Side-chain swaps in a nanobody against glutathione S-transferase GST-6.0

The target is glutathione S-transferase GST-6.0 from Pseudomonadota, and the binder is a 112-residue nanobody.

Target sequence: MTITLYHAPGACSIATYVSLLEAGADFDVELISLAKKEQTSDRYKALNPKQKVPYLVVDGKGLSENAAILTWIASTYPDANLLPKDTFERARAISHMNWFSSGMHPHITRHFRTAKFCEIESAHEDIKAKAKAMFFEQMALVEQELDGRTWFFDHNTACDAYFFWVYDRALREDFDLSEFRNCTAHYEAMKERPNVQKALAHTQ

Starting nanobody: EVQLVESGGGLVQAGGSLRLSCVASGITFGDEIQAWYRQPPGNERDWVATINGGSTYYADSVKGRFTVSRDNAKNTLYLQMNSLEPEDTATYYCWDALHKIWGQGTLVTVSS

Predicted starting complex, target first:
């Protein structure tokens, strides 16, 4: 089985990279420089017309969307326990990953790339403020869920790798996350994991 | 030994149609990624179309005119090219993502 991950430093593909490492998978990583706009190259478009990372190619078959890729990894490497084994708890973990992808990530994007969503410059400050407020509402829910816990479930899962990136992306947007002490503790615990350190170090 | 062999190229007038074929030997096409590229004279190889499982994707320059398809029973990838324009003149190549191989190409010349 031949696995290639298309990854960009700083992108949500870090969650995929960490999860492949935690799975003990044999895989190759191809770096896609977003700064050089390599995601728009003809070579990458032929593989992935969505022009985004992560992208996984398994025996020549392409799979996009972080939550779907993480679910595939967990199913392919069941001994790594990357998702809960109980059917309903597994669905709750998938629900968390979708929450991160559709309920949290887009608010950061609206703050970060406001001009992509609105050409009216006088509206940008309000759009940024609303995006930040909506993100903080979701962070408050995560803060409550992590109270008294290290991980979202009984052990470290792909959900933790995904939220690690959500938190990290918010920090790079200069959001003040100091009120979210449980989320900060989770982020720091993830940073201590050897596979997280290994994935973060791969920048070129 | 694995080979991809394109055929169906030739000379056609603008507005015409051609159907290209890419036959695989030494492998069986499944649901992996295959793509068509083209290389206009004196230019770089450009992406044309991709098939990935049951989903198809096209470059903006050919969207609505070209259709990629695959017949696994015949082990063949197709490119149906309609409403051809002189700018479509190129050598067309088949590519398989699983084996990372190219065909030899088939020349399409569209006259005005």
């Amino acid at each position: 089985m031949t696995i290639t991950l298309y990854h960009a430093p700083g992108a949500c593909s870090i969650a995929t990279y960490v999860s492949l490492l935690e799975a003990g998978a044999d895989f190759d990583v191809e770096l896609i420089s977003l700064a050089k706009k390599e995601q728009t190259s003809d070579r990458y478009k032929a593989l992935n017309p969505k022009q985004k990372v992560p992208y996984l190619v398994v025996d020549g078959k392409g799979l996009s969307e972080n939550a779907a890729i993480l679910t595939w990894i967990a199913s392919t490497y069941p001994d790594a326990n990357l998702l809960p084994k109980d059917t309903f708890e597994r669905a709750r973990a998938i629900s968390h990953m979708n929450w991160f992808s559709s309920g949290m990530h887009p608010h950061i994007t609206r703050h970060f790339r406001t001009a992509k969503f609105c050409e009216i410059e006088s509206a940008h400050e309000d759009i940024k403020a609303k995006a930040k407020a909506m993100f903080f509402e979701q962070m408050a829910l995560v803060e409550q869920e992590l109270d008294g816990r290290t991980w979202f479930f009984d052990h470290n899962t792909a959900c933790d790798a995904y939220f690690f990136w959500v938190y990290d992306r918010a920090l790079r947007e200069d959001f003040d996350l100091s009120e979210f002490r449980n989320c900060t503790a989770h982020y720091e615990a993830m940073k201590e994991r050897p596979n997280v350190q290994k994935a973060l170090a791969h920048t070129q | 030994e694995v080979q991809l062999v394109e055929s169906g190229g030739g000379l056609v007038q603008a507005g015409g149609s051609l159907r290209l074929s890419c036959v695989a030997s030494g492998i069986t096409f499944g649901d992996e990624i295959q793509a068509w590229y083209r290389q206009p004279p004196g230019n770089e190889r450009d992406w044309v179309a991709t098939i990935n499982g049951g989903s198809t994707y096209y470059a903006d320059s050919v969207k609505g005119r070209f259709t990629v398809s695959r017949d696994n029973a015949k082990n063949t990838l197709y490119l149906q090219m309609n409403s051809l324009e002189p700018e479509d003149t190129a050598t067309y190549y088949c590519w398989d993502a699983l084996h990372k191989i190219w065909g030899q190409g088939t020349l399409v010349t569209v006259s005005s």

The site on the target comprises a helix (D42, K45, A46, L47), strand residues (T4, Y6, Y55, V57, K61, G62) and loop residues (T2, P49, D59, G60). Numbering runs sequentially along each chain and follows no antibody scheme. All structures here are computed, so every effect on binding is a prediction.

The first candidate carries A35I in CDR1, where alanine only grazes target A46. The swap is predicted to make the binder stickier toward the target and is kept. I35 rests against target A46, and binder A97 meets target G60, although binder I33, W47 and T50 each lose some packing. The larger hydrophobic side chain probably fills space beside the helix.

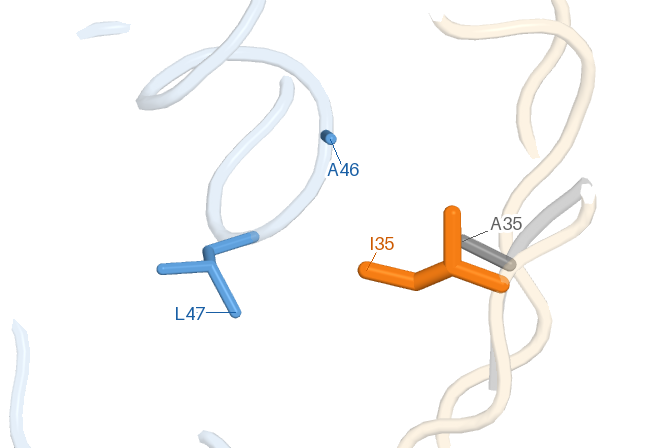
A35I beside target A46 and L47, with the old side chain gray, the new one orange and target residues blue. Throughout, dashed lines are the polar contacts of just the one model drawn; the discussion ignores those that don't recur across predictions.

E32R reverses the charge of a CDR1 residue lying against target G60. Modeled binding holds steady, and glutamate stays. Arginine hydrogen-bonds to the backbone of target D59 and touches target G60 and K61, but these added contacts bring no evident benefit.

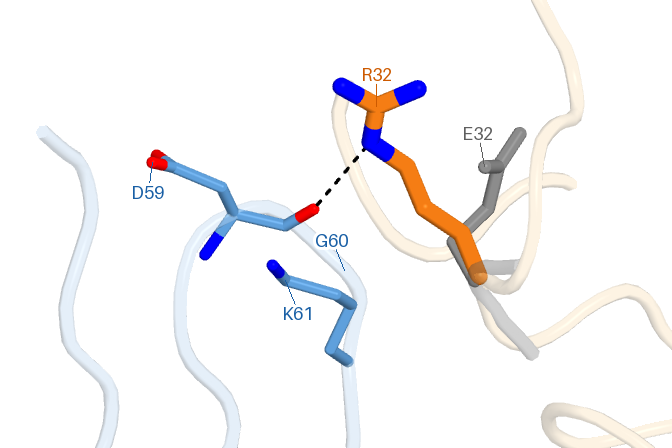
E32R with target D59, G60 and K61.

T50E replaces a CDR2 threonine that hydrogen-bonds to the backbone of target A46. On its own, it appears to disfavor predicted binding strongly. No reliable pose emerges, perhaps because a long, charged side chain cannot fit so close to the helix.

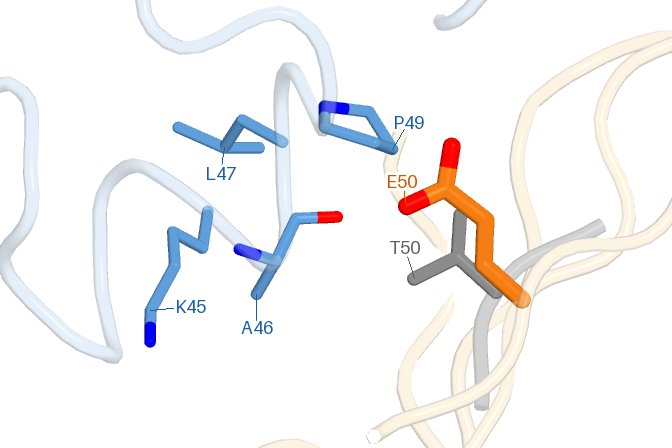
T50E with target K45, A46, L47 and P49.

Y57M changes a CDR2 tyrosine resting on target P49. It is predicted to leave the binder less sticky than the best design so far. Methionine still touches the proline, and binder W47 and T50 regain helix contacts, but binder N52 loses its hydrogen bond to target G62, which may contribute.

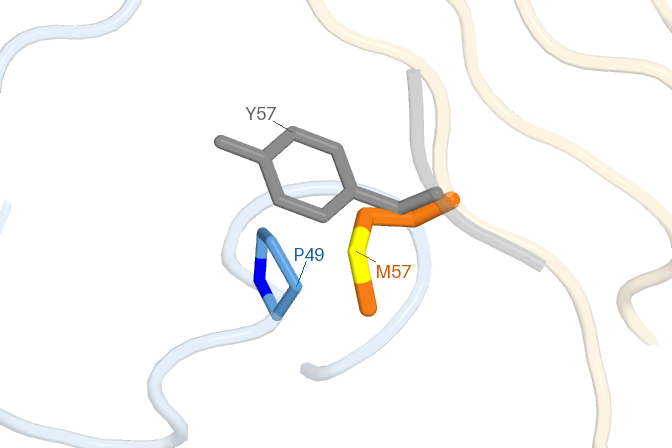
Y57M with target P49.

I35P replaces the isoleucine lying against target A46, and modeled binding drops sharply. The binder has no dependable placement. Proline lacks a backbone amide hydrogen and may distort the strand supporting CDR1.

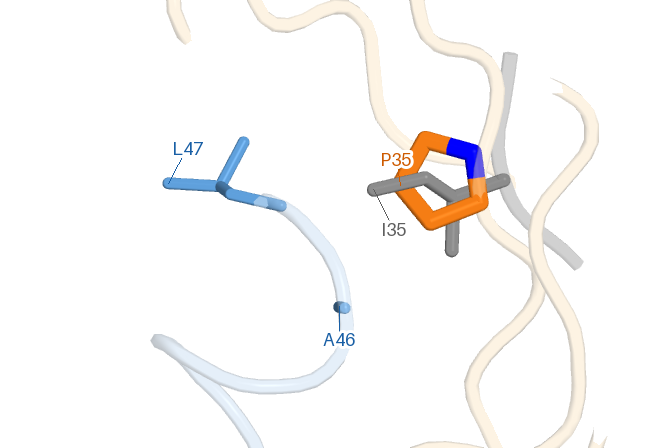
I35P with target A46 and L47.

I35S puts serine at the same contact with target A46. This swap alone appears highly unfavorable in the prediction. The pose is again uncertain. Since alanine is tolerated here, the likely trouble is a polar hydroxyl in a nonpolar contact, beyond any loss of size.

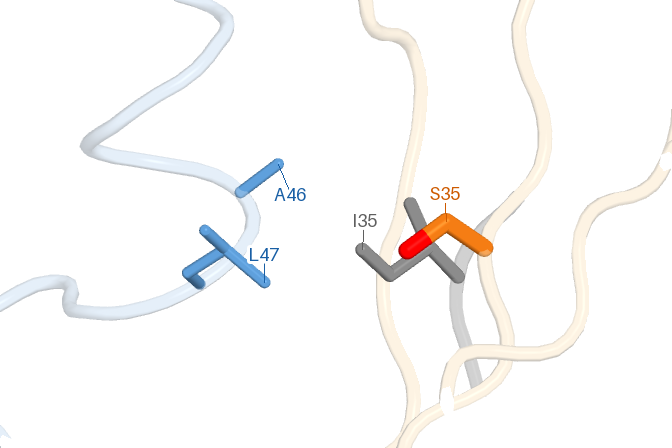
I35S with target A46 and L47.

The next candidate combines T50S and Y57A, at the hydrogen bond to target A46 and the contact with target P49. The pair renders the binder stickier in the model, and both swaps join I35. S50 keeps the bond, A57 still touches the proline, and binder W47 regains target D42. Binder D46 is no longer near that like charge, while binder Y37 leaves target A46 and binder N52 loses its bond to target G62. Smaller side chains may let the binder settle more comfortably on the helix, but neither swap can be credited alone.

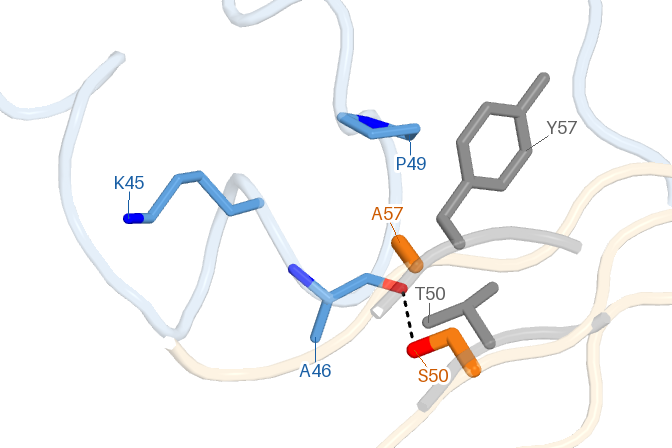
T50S and Y57A with target K45, A46 and P49.

S50Y replaces the serine bonded to the backbone of target A46, and computed binding falls steeply. No convincing pose is found, suggesting that there is no room for an aromatic ring.

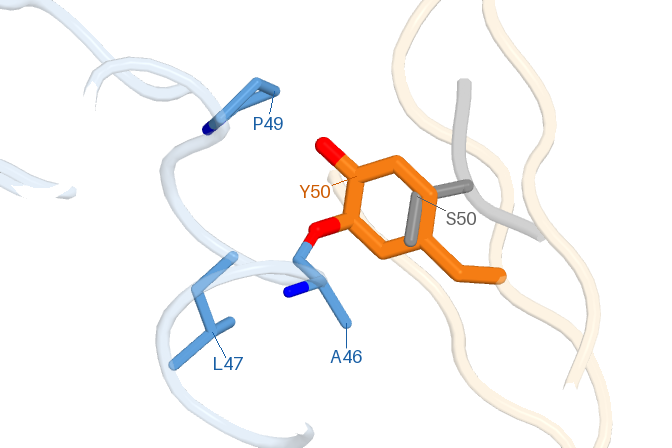
S50Y with target A46, L47 and P49.

I35V and L98I alter the isoleucine on target A46 and a CDR3 leucine on target D59. Together they appear to disfavor modeled binding heavily. V35 only skims target A46, and I98 scarcely reaches target D59 and G60, although binder W95 gains target L47. These conservative swaps seem to loosen the fit in two places, and their shares of the loss cannot be separated.

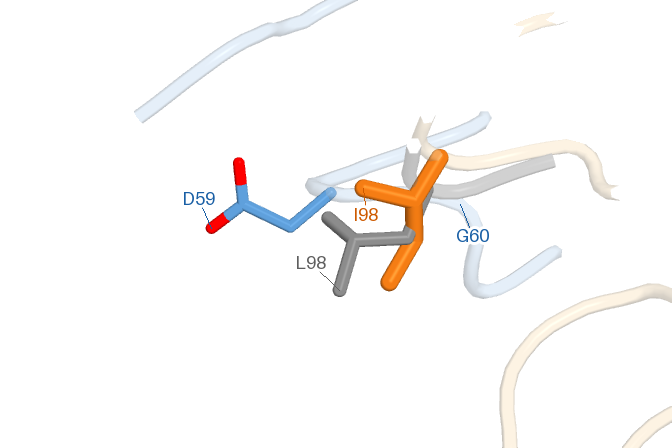
L98I with target D59 and G60.

I35F brings an aromatic ring to the contact with target A46. The binder is predicted to become far less sticky. It finds no trustworthy pose, probably because phenylalanine overfills the space that isoleucine occupies.

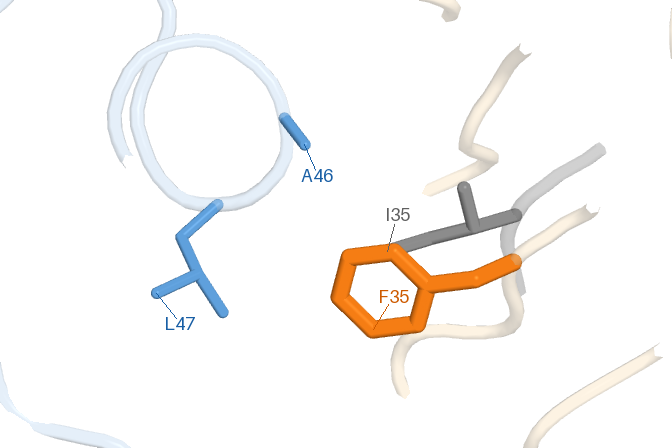
I35F with target A46 and L47.

A97Y enlarges a CDR3 alanine that touches target G60. Binding rises in the model, and the swap enters the best design so far. Y97 hydrogen-bonds to target Y6 and lies against target Y6, L47 and V57. Binder I33 also reaches target V57, binder L98 adds target G60, and binder N52 recovers its bond to target G62. The ring likely covers a hydrophobic patch between helix and strands while satisfying its hydroxyl.

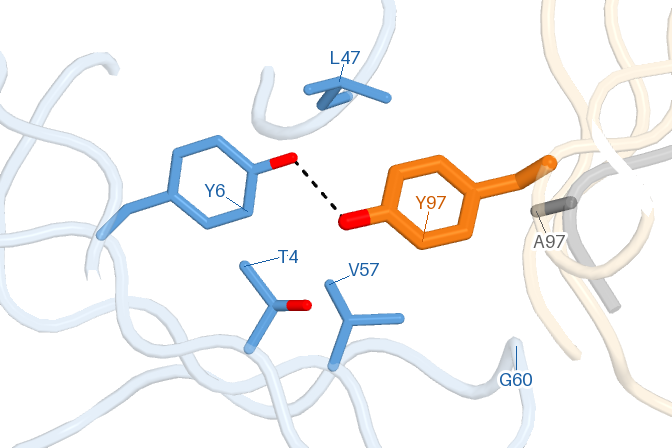
A97Y with target T4, Y6, L47, V57 and G60.

N52Y and L98Q replace the CDR2 asparagine bonded to target Y55 and G62 and the leucine lying on target D59 and G60. Jointly they appear very unfavorable for predicted binding. The pose shifts: Y52 meets target E188, K191 and E192, Q98 has no stable contact, and binder A57 leaves target P49. Either swap could have removed an anchor for the earlier orientation.

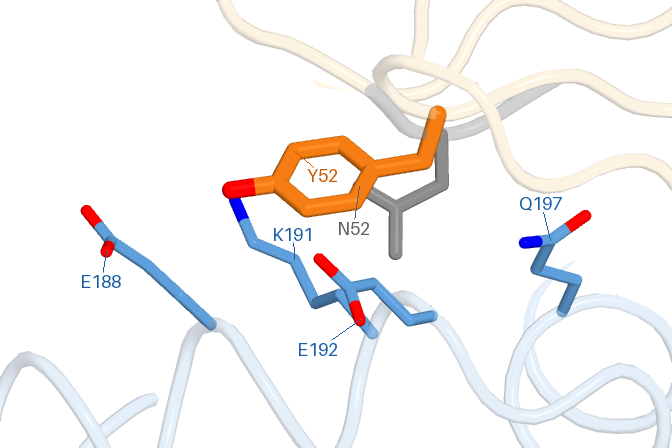
N52Y with target E188, K191, E192 and Q197, the old binder overlaid on the new pose.

S50I exchanges the serine bonded to target A46 for a branched hydrocarbon. It renders the modeled binder much less sticky. No pose is well supported, plausibly because isoleucine adds bulk and has no hydroxyl to offer the target backbone.

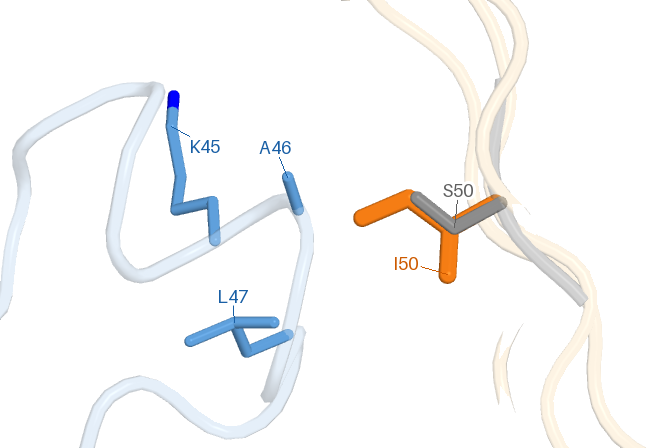
S50I with target K45, A46 and L47, the variant overlaid on the earlier design's pose.

S50T and L98Y change the residues contacting target A46 and target D59 and G60, respectively. Predicted binding drops. T50 keeps the hydrogen bond and adds packing against target A46, while Y98 keeps the loop contacts and reaches target T2. The contacts do not explain the loss.

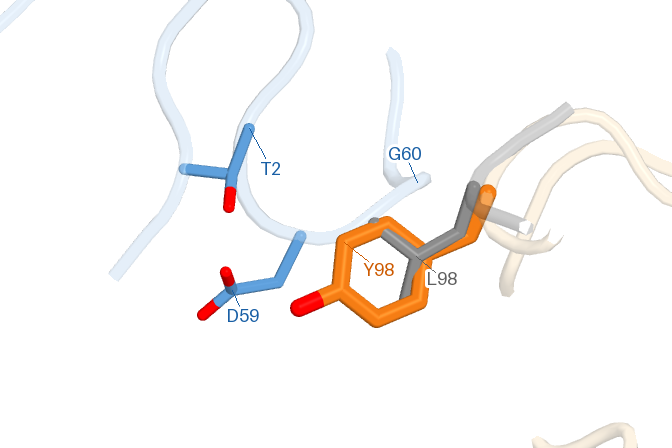
L98Y with target T2, D59 and G60.

D31W and N52I replace a CDR1 aspartate touching target K61 and the asparagine bonded to target Y55 and G62. As a pair they appear to disfavor computed binding. W31 still touches the lysine, whereas I52 lies against target L47 and P49 and makes neither hydrogen bond. Losing those bonds is a plausible cause, though removing a negative charge beside the lysine may also matter.

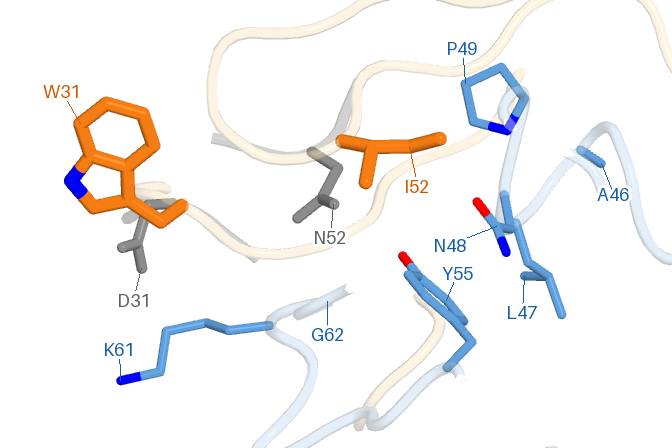
D31W and N52I with target L47, P49, Y55, K61 and G62.

A57I enlarges the alanine resting on target P49. The swap is expected to make the binder less sticky. I57 touches target A46 as well as P49, and binder I33 gains target L47, so the loss is not obvious from the contacts. A branched side chain may disturb the close seating of CDR2.

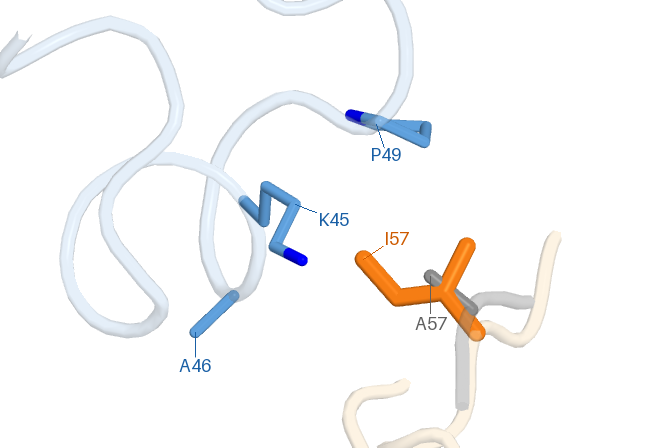
A57I with target K45, A46 and P49.

E32F and I33T alter neighbors in CDR1: E32 touches target G60, while I33 lies on target V57 and shares a backbone hydrogen bond with target G60. Modeled binding drops sharply. The complex has no reliable arrangement, possibly because one or both swaps unsettle that backbone pairing.

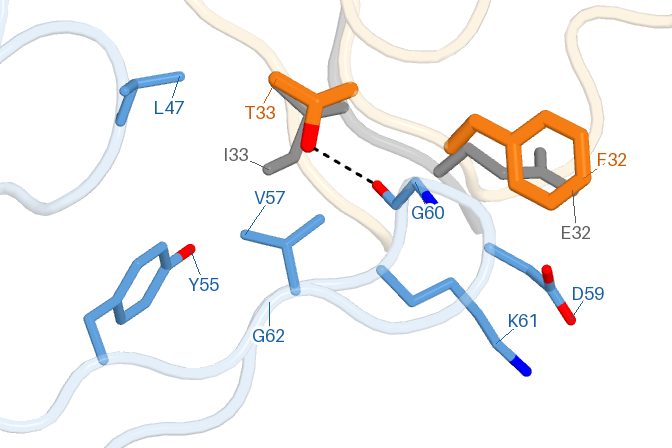
E32F and I33T with target V57, D59, G60 and K61.

N52D introduces a charge where asparagine hydrogen-bonds to target Y55 and the backbone of target G62. Taken alone, it appears to disfavor predicted binding. D52 keeps the backbone bond but loses the bond to target Y55 and the packing against target G62. New contacts from binder E32 to target K61 and binder I33 to target G60 do not compensate, suggesting that a neutral amide, able both to donate and to accept, suits this spot.

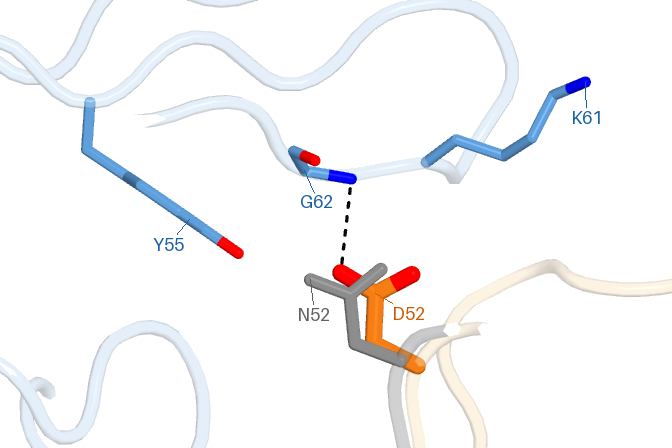
N52D with target Y55, K61 and G62.

The best design overall carries A35I, T50S, Y57A and A97Y. It is predicted to bind far better than the starting nanobody, with a confidently modeled interface.

Final nanobody: EVQLVESGGGLVQAGGSLRLSCVASGITFGDEIQIWYRQPPGNERDWVASINGGSTAYADSVKGRFTVSRDNAKNTLYLQMNSLEPEDTATYYCWDYLHKIWGQGTLVTVSS

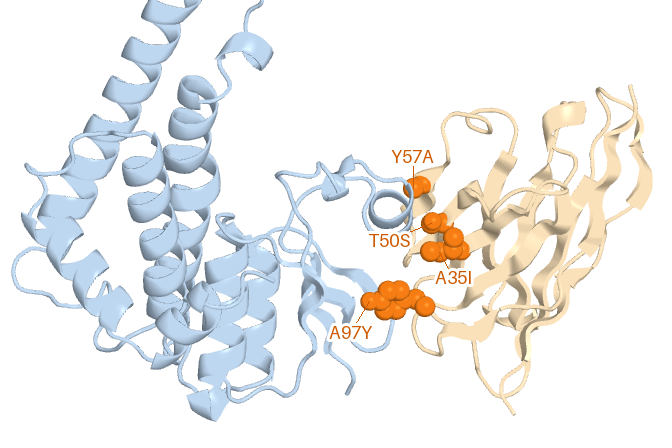
The final complex, with the target pale blue, the binder pale orange and side chains that differ from the start as orange spheres.

The predictions favor a binder that fits closely around target A46. At binder position 35 they prefer isoleucine to alanine and reject proline, serine and phenylalanine. Position 50 calls for a small hydroxyl side chain that bonds to the target backbone, with glutamate, tyrosine and isoleucine to be avoided. Serine there does best in combination with alanine at position 57, against target P49, while framework W47 covers the target helix.

Toward the target strands, the predictions favor tyrosine at binder position 97, spanning target Y6, L47 and V57, and asparagine at position 52, bridging target Y55 and G62. Binder I33 and L98 hold the target loop around G60 and seem worth keeping, although both are changed only in paired swaps. Extra bulk is best avoided when its only merit is extra contact, since several candidates touch more of the target without improving predicted binding.